# Swapping side chains in a minibinder for a peroxiredoxin

The target is a glutathione-dependent peroxiredoxin from Pseudomonadota.

Target sequence: MKDQVPNVNFIYRIDGENIKKTTNDIFLNKKIVVFALPGAFTPTCSDYHLPSYEDNYDKIQKYGVDDIFCLSVNDSFVQNVWKKNSNVKKVNFIPDGNADFTKEMNMLTDRSETGMGMRSFRYSMYVDNKKIIKIFKDENSKFDVSDAGTMINFLKSLND

Starting binder: SEEEKAELRAQLEEYEEEKRDLKERKVKLVELHQNNPGVDREVPIATMRRLQAADVKVVDMEEAINKRLAQ

Backbone model:
């Protein structure tokens, strides 16, 4: 099992500027939930995965989680429009457009059959100060264990 | 009261079973929707939201029971 999240750079598009953020800017000294998915605007990602975490953001935060990030192999331009169109208010995003994070996590999958190229497997994880505590990886195209409900049950069990 | 604690523990077991049932229903709902992509999307999405809300309610009930057991 990978011990820590990889040290990479992300390029964010914020207020008309390209801003570099690092792994440390997101994860250092924080308790973070990440859910990763094959791509912005795709059906299961838009209909189920993203809403599961947006709807449950406050419940997850109650367990001491500082923030929740949606990660995809998409640039920030794409993610910004997807966030707006999805009416997302609480969940933040990680634009892994160069796939550096996903490659180092060993989570790349080939989506060429649908014209998407290399993308991320669907998964979620709980990360404590860059240390990966738990990963829930979905097999194939399923939406099974990476949902917010599974994460909530896990976070509850840490307090049991 | 040991009898009250036994009843609370039995309720926890019932809630754990309910969570397993809700999980199965959520997984099946998504699989059915993925296999039938031309269907109205609003119904399965609304159904998922109800299942997720029920799941969270069960978690809240378990937390309340655990608090009572700690007294």
């Amino acid at each position: 099992m990978k011990d820590q999240v990889p040290n990479v750079n992300f390029i964010y598009r914020i207020d008309g500027e390209n801003i570099k953020k690092t792994t440390n800017d997101i994860f250092l000294n924080k308790k973070i939930v990440v859910f990763a998915l094959p791509g912005a605007f795709t059906p299961t990602c838009s209909d189920y995965h993203l809403p599961s975490y947006e709807d449950n953001y406050d419940k997850i935060q109650k367990y001491g989680v500082d923030d929740i990030f949606c990660l995809s192999v998409n640039d920030s331009f794409v993610q910004n429009v997807w966030k707006k169109n999805s009416n997302v208010k609480k969940v933040n995003f990680i634009p892994d457009g160069n796939a550096d994070f996903t490659k180092e996590m060993n989570m790349l999958t080939d989506r060429s059959e649908t014209g998407m190229g290399m993308r991320s497997f669907r998964y979620s994880m709980y990360v404590d100060n860059k240390k990966i505590i738990k990963i829930f990886k979905d097999e194939n195209s399923k939406f099974d264990v990476s949902d917010a409900g599974t994460m909530i049950n896990f976070l509850k069990s840490l307090n049991d | 009261s040991e009898e009250e604690k036994a009843e609370l523990r039995a309720q926890l077991e019932e809630y754990e079973e309910e969570k397993r049932d809700l999980k199965e229903r959520k997984v099946k709902l998504v699989e059915l929707h993925q296999n039938n992509p031309g269907v109205d999307r609003e119904v399965p999405i609304a159904t998922m939201r109800r299942l997720q809300a029920a799941d969270v309610k069960v978690v809240d009930m378990e937390e309340a029971i655990n608090k009572r057991l700690a007294q």

Every structure and effect here comes from a prediction model's assessment of the interface, not from measurement.

## Glutamine for His33, glutamate for Gln34

What do glutamine in place of His33 and glutamate in place of Gln34 do to the starting binder, our first reference?

Prediction: The mutant underperforms badly in silico. In the reference's first helix, His33 rests against and hydrogen-bonds to target Tyr48, while Gln34 bonds to target Thr44 and the Ser141 backbone. The mutant cannot be docked reliably, and neither swap can be blamed alone.

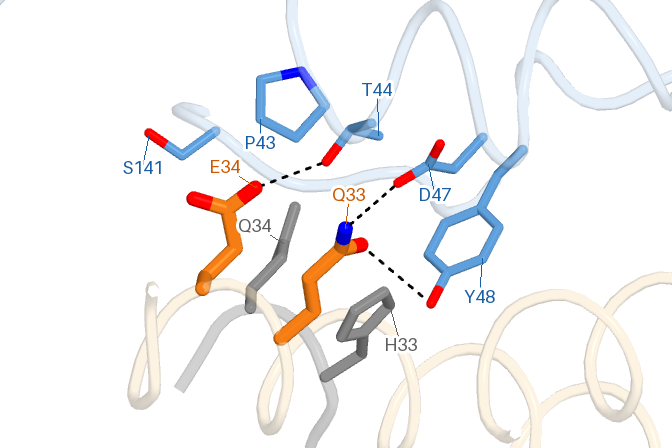
Gln33 and Glu34 (orange) replace the old side chains (gray) near target Thr44, Tyr48 and Ser141 (blue). Here and below, any dashes link polar atoms that lie close in one sampled model; the discussion ignores those that don't recur across predictions.

## Aspartate for Glu31

Does aspartate in place of first-helix Glu31 matter?

Prediction: The swap is predicted to diminish binding. Both acids only graze target Lys142, so the local contacts leave the drop unexplained.

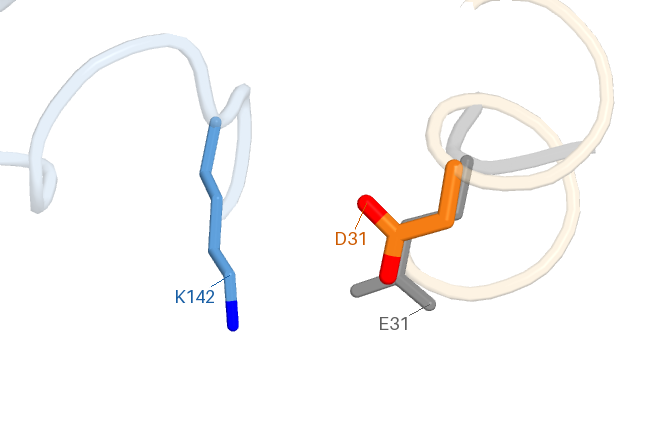
Aspartate replaces Glu31 near target Lys142.

## Lysine for Gln52

How does lysine in place of second-helix Gln52 fare?

Prediction: It underperforms by a wide margin in silico. Gln52 lies against target Ser52, whereas the mutant finds no dependable position. This spot may not accommodate a long, charged side chain.

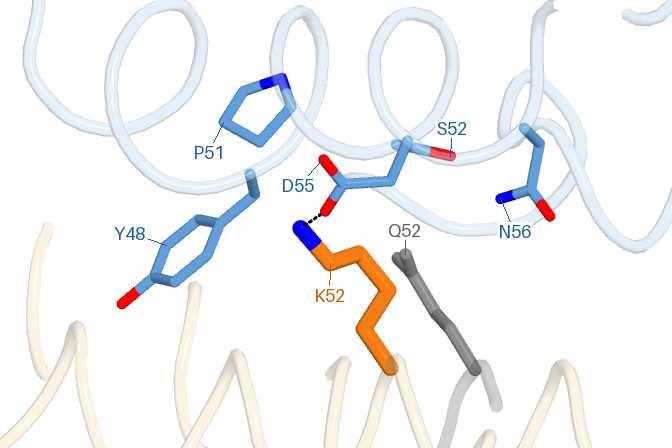
Lysine replaces Gln52 near target Pro51 and Ser52.

## Histidine for Arg49

What about histidine in place of Arg49, also in the second helix?

Prediction: Computed binding holds steady. Arginine forms a salt bridge with target Asp55, which histidine hardly reaches, suggesting that the bridge is dispensable. The reference keeps arginine.

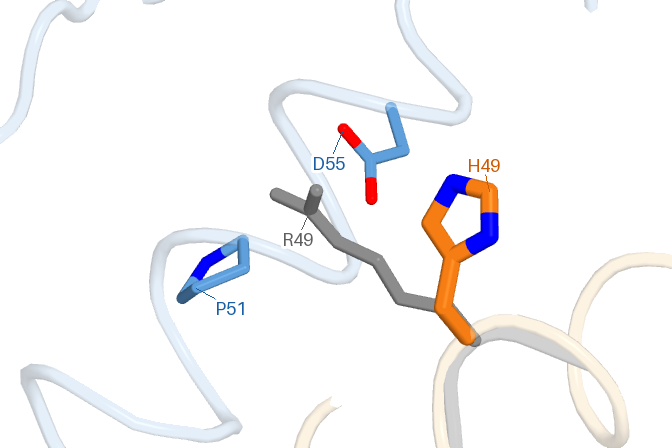
Histidine replaces Arg49 near target Pro51 and Asp55.

## Lysine for Ile45

What follows from lysine in place of second-helix Ile45?

Prediction: Binding is predicted to diminish sharply. Isoleucine nestles against target Asp47 and Tyr48, but lysine keeps only Asp47. Binder Lys23 and Val27 also lose contacts with target Asp144. The aromatic ring probably prefers a hydrophobic neighbor.

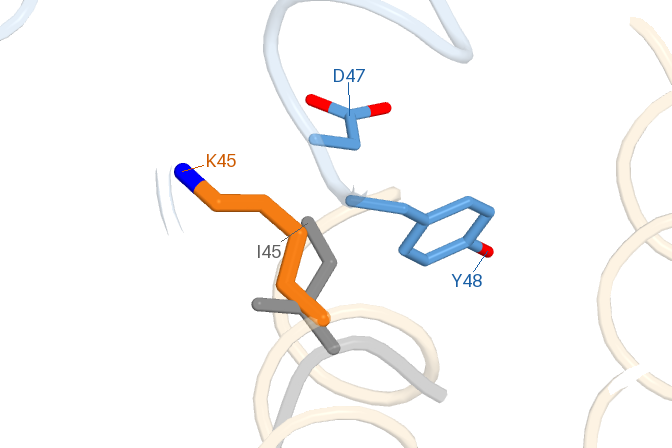
Lysine replaces Ile45 beside target Asp47 and Tyr48.

## Glutamate for Ile45, tyrosine for Arg49

And glutamate in place of Ile45, with tyrosine in place of Arg49?

Prediction: This pair greatly underperforms in silico. The reference packs against target Asp47 and Tyr48 and bridges to target Asp55, while the mutant's placement is uncertain. Charge at position 45 is again a suspect, although the swaps are not separated here.

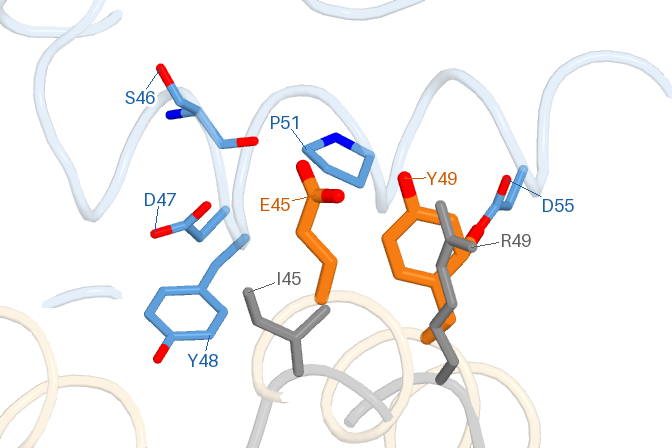
Glu45 and Tyr49 replace isoleucine and arginine near target Asp47, Tyr48 and Asp55.

## Alanine for Pro44

What happens with alanine in place of Pro44, early in the second helix?

Prediction: The mutant outperforms the reference in silico and takes its place. Either residue merely brushes target Tyr48, but binder Arg41 now leans against its salt-bridge partner, target Asp47. Alanine suits helices better than proline, so the gain may come through the backbone.

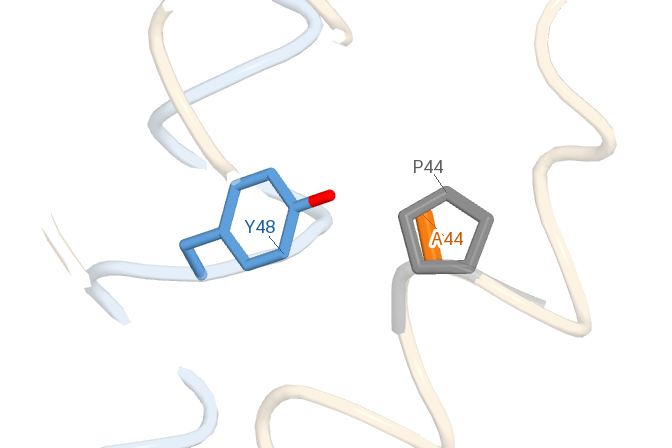
Alanine replaces Pro44 near target Tyr48.

## Leucine for Glu31, lysine for Asn66

How does this reference respond to leucine in place of Glu31 and lysine in place of Asn66?

Prediction: Together they are predicted to diminish binding severely. Glu31 only skims target Lys142, as second-helix Asn66 does target Lys156 and Asp160, yet no trustworthy complex emerges. The added net positive charge may be unwelcome near those lysines.

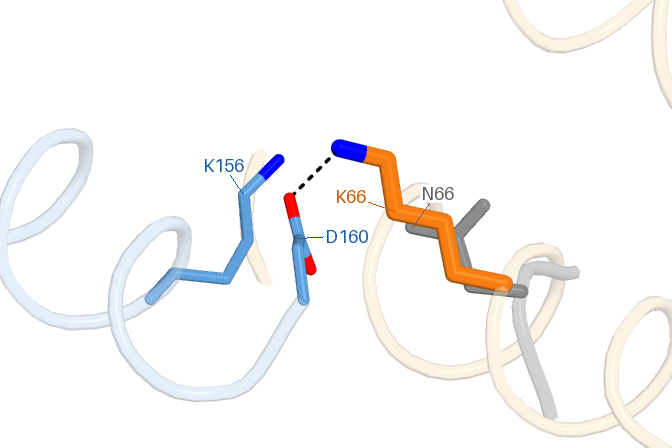
Lysine replaces Asn66 near target Lys156 and Asp160.

## Asparagine for Asp55

What does asparagine in place of the binder's second-helix Asp55 do?

Prediction: It ties with the reference in silico and is not kept. Both residues scarcely reach target Gly149 and Asn153. Elsewhere, binder Asn66 gains a hydrogen bond to target Asp160, and binder Lys19 loses one to target Asn153.

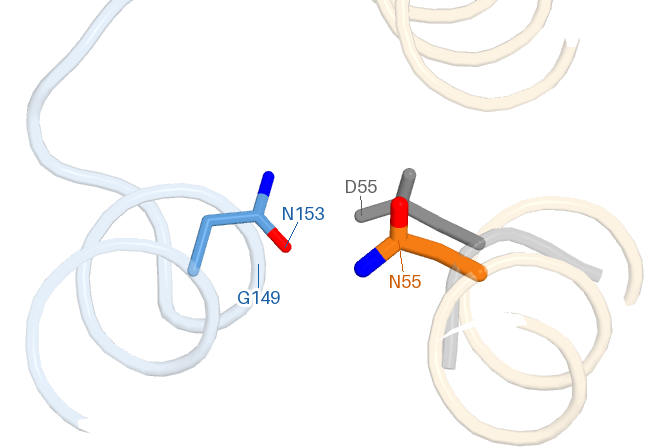
Asparagine replaces binder Asp55 near target Gly149 and Asn153.

## Tyrosine for Asp55

And tyrosine in place of binder Asp55?

Prediction: The swap is predicted to boost binding and joins Ala44 in the reference. The ring settles against target Gly149 and Asn153, plausibly filling room left by glycine's lack of a side chain. Binder Gln52 gains hydrogen bonds to target Asp147 and the Gly149 backbone, although binder Glu63 loses its salt bridge to target Lys59.

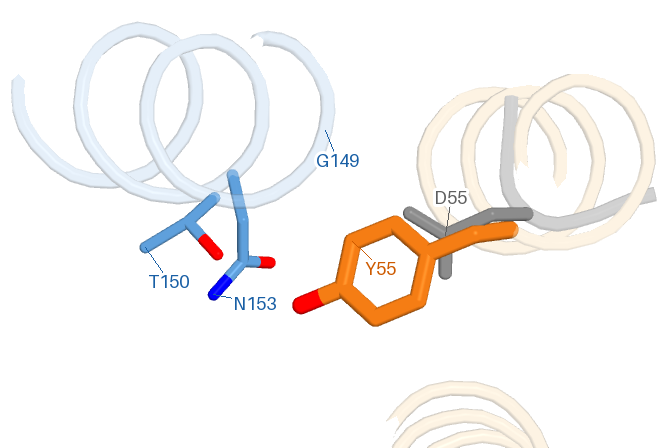
Tyrosine replaces binder Asp55 near target Gly149, Thr150 and Asn153.

## Arginine for Glu31

What comes of arginine in place of Glu31?

Prediction: The mutant underperforms heavily in silico. Glutamate lightly touches target Lys142; with arginine, the model cannot place the binder with confidence. All three mutants at this position fit a preference for a negative charge reaching toward that lysine, though so faint a contact is thin evidence.

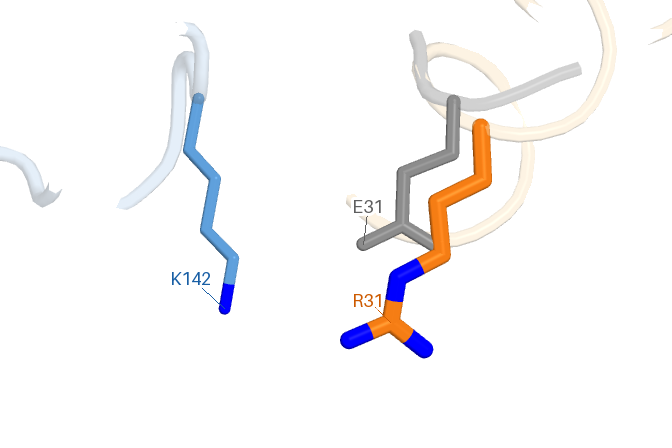
Arginine in place of Glu31 is overlaid on the reference pose near target Lys142.

## Arginine for Lys26, tyrosine for Arg49

How do arginine in place of first-helix Lys26 and tyrosine in place of Arg49 fare?

Prediction: Modelled binding is about the same, so neither is kept. Arg26 preserves lysine's bonds to the backbone of target Phe143 and Asp144 and its salt bridge to target Asp147, which it also packs against. Tyr49 rests on target Asp55 without the old salt bridge.

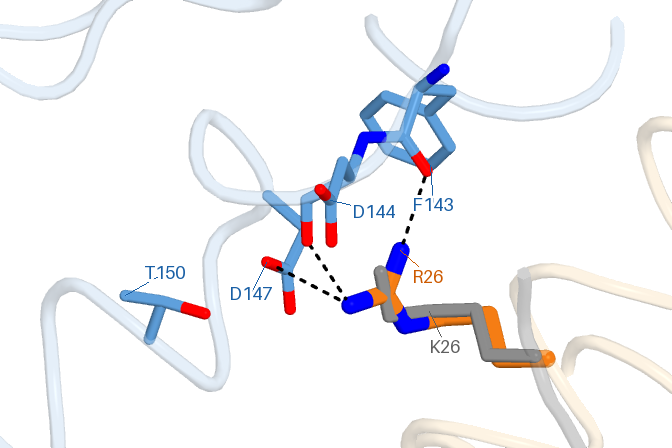
Arginine replaces Lys26 near target Phe143, Asp144 and Asp147.

## Glutamate for Lys28

Does glutamate in place of first-helix Lys28 make a difference?

Prediction: The mutant is level in silico, and the reference stands. Neither residue consistently meets the target, which probably explains the tolerance, even though binder Lys26 loses its salt bridge to target Asp147.

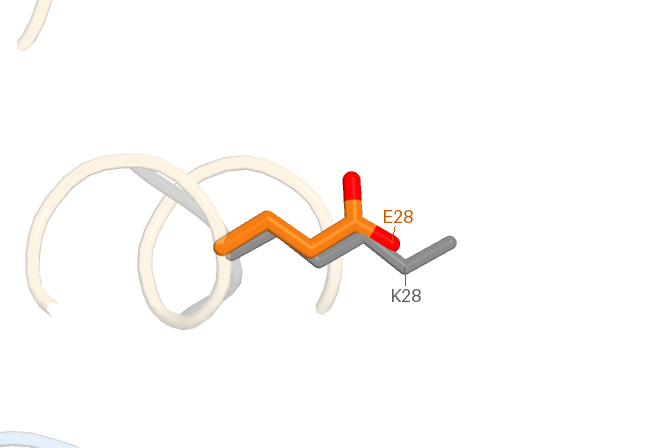
Glutamate replaces Lys28 on the binder.

## Lysine for Gln52, glutamate for Tyr55

What about lysine in place of Gln52 alongside glutamate in place of Tyr55?

Prediction: The combination is predicted to diminish binding steeply. In the reference, Gln52 bonds to target Asp147 and Gly149, and Tyr55 covers target Gly149 and Asn153. The mutant has no convincing docked arrangement. Lys52 was already damaging alone, so Glu55's share is unknown.

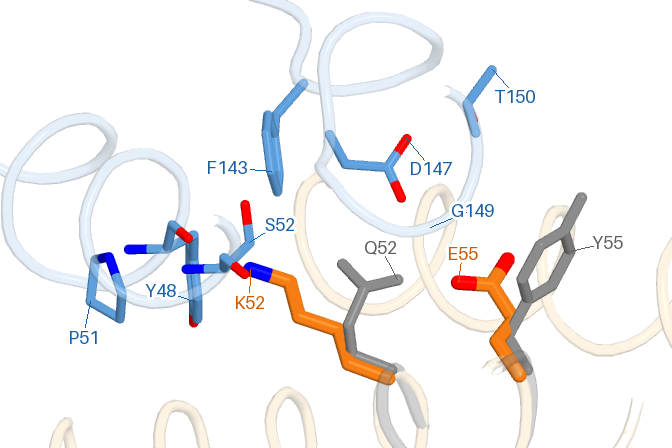
Lys52 and Glu55 are overlaid on the reference pose near target Ser52, Asp147 and Gly149.

## Glutamine for Met48, isoleucine for Val56

What results from glutamine in place of Met48 and isoleucine in place of Val56, both in the second helix?

Prediction: This mutant outperforms in silico and becomes the reference. Gln48 lies against target Tyr48, as methionine did. The larger Ile56 keeps valine's contact with target Ile152 and trades target Lys59 for Gly149. Binder Ile45 regains contact with target Tyr48, and binder Gln52 shifts its hydrogen bonding to target Ser52. Snugger packing may be responsible, but neither swap can claim the credit alone.

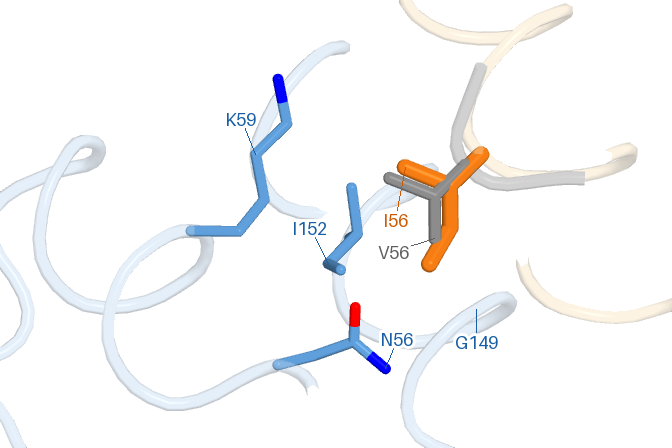
Isoleucine replaces Val56 near target Lys59, Gly149 and Ile152.

## Arginine for Gln52

How does arginine in place of Gln52 compare?

Prediction: It underperforms dramatically in silico. Glutamine touches and hydrogen-bonds to target Ser52, whereas arginine only grazes target Gly64, suggesting that the binder has been displaced. As with lysine, length or charge may be the obstacle.

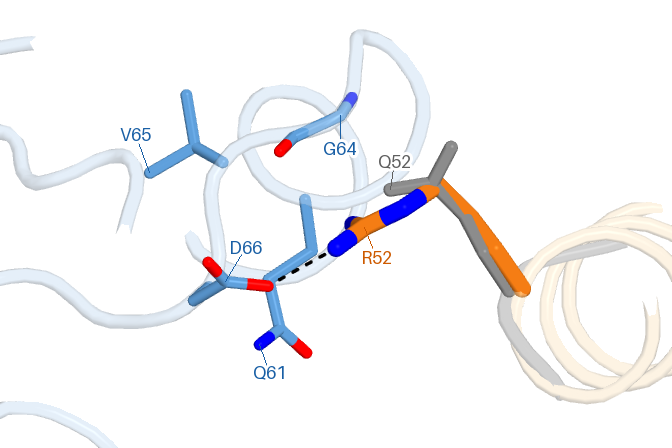
Arginine in place of Gln52 appears with the reference binder overlaid, near target Gln61, Gly64 and Asp66.

## What this target wants

The best design carries Ala44, Gln48, Tyr55 and Ile56, and it far outperforms the starting binder in silico.

Final binder: SEEEKAELRAQLEEYEEEKRDLKERKVKLVELHQNNPGVDREVAIATQRRLQAAYIKVVDMEEAINKRLAQ

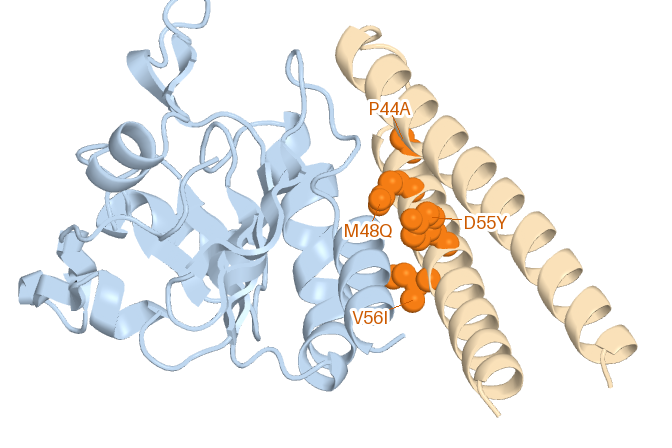
The final complex shows the target in pale blue, the binder in pale orange and the changed side chains as orange spheres.

The predictions favor uncharged side chains across the middle of the interface. Binder Val30, His33, Ile45 and Gln48 surround target Tyr48, with a hydrophobic residue preferred at 45. Glutamine at binder position 52 suits target Ser52, while an aromatic ring at 55 and a branched hydrophobic residue at 56 cover target Gly149, Ile152 and Asn153. Alanine is favored over proline at binder position 44.

Polar contacts frame this core in the model. Binder Lys23 and Lys26 pair with target Asp147, Gln34 bonds to target Thr44 and Ser141, and Asp60 and Glu62 meet target Lys59 and Lys156. Binder positions 28 and 49 appear forgiving.

The predictions argue against charge at binder position 45, lysine or arginine at 52, and the joint swap to Gln33 and Glu34. They also favor keeping binder Glu31, however slight its contact looks.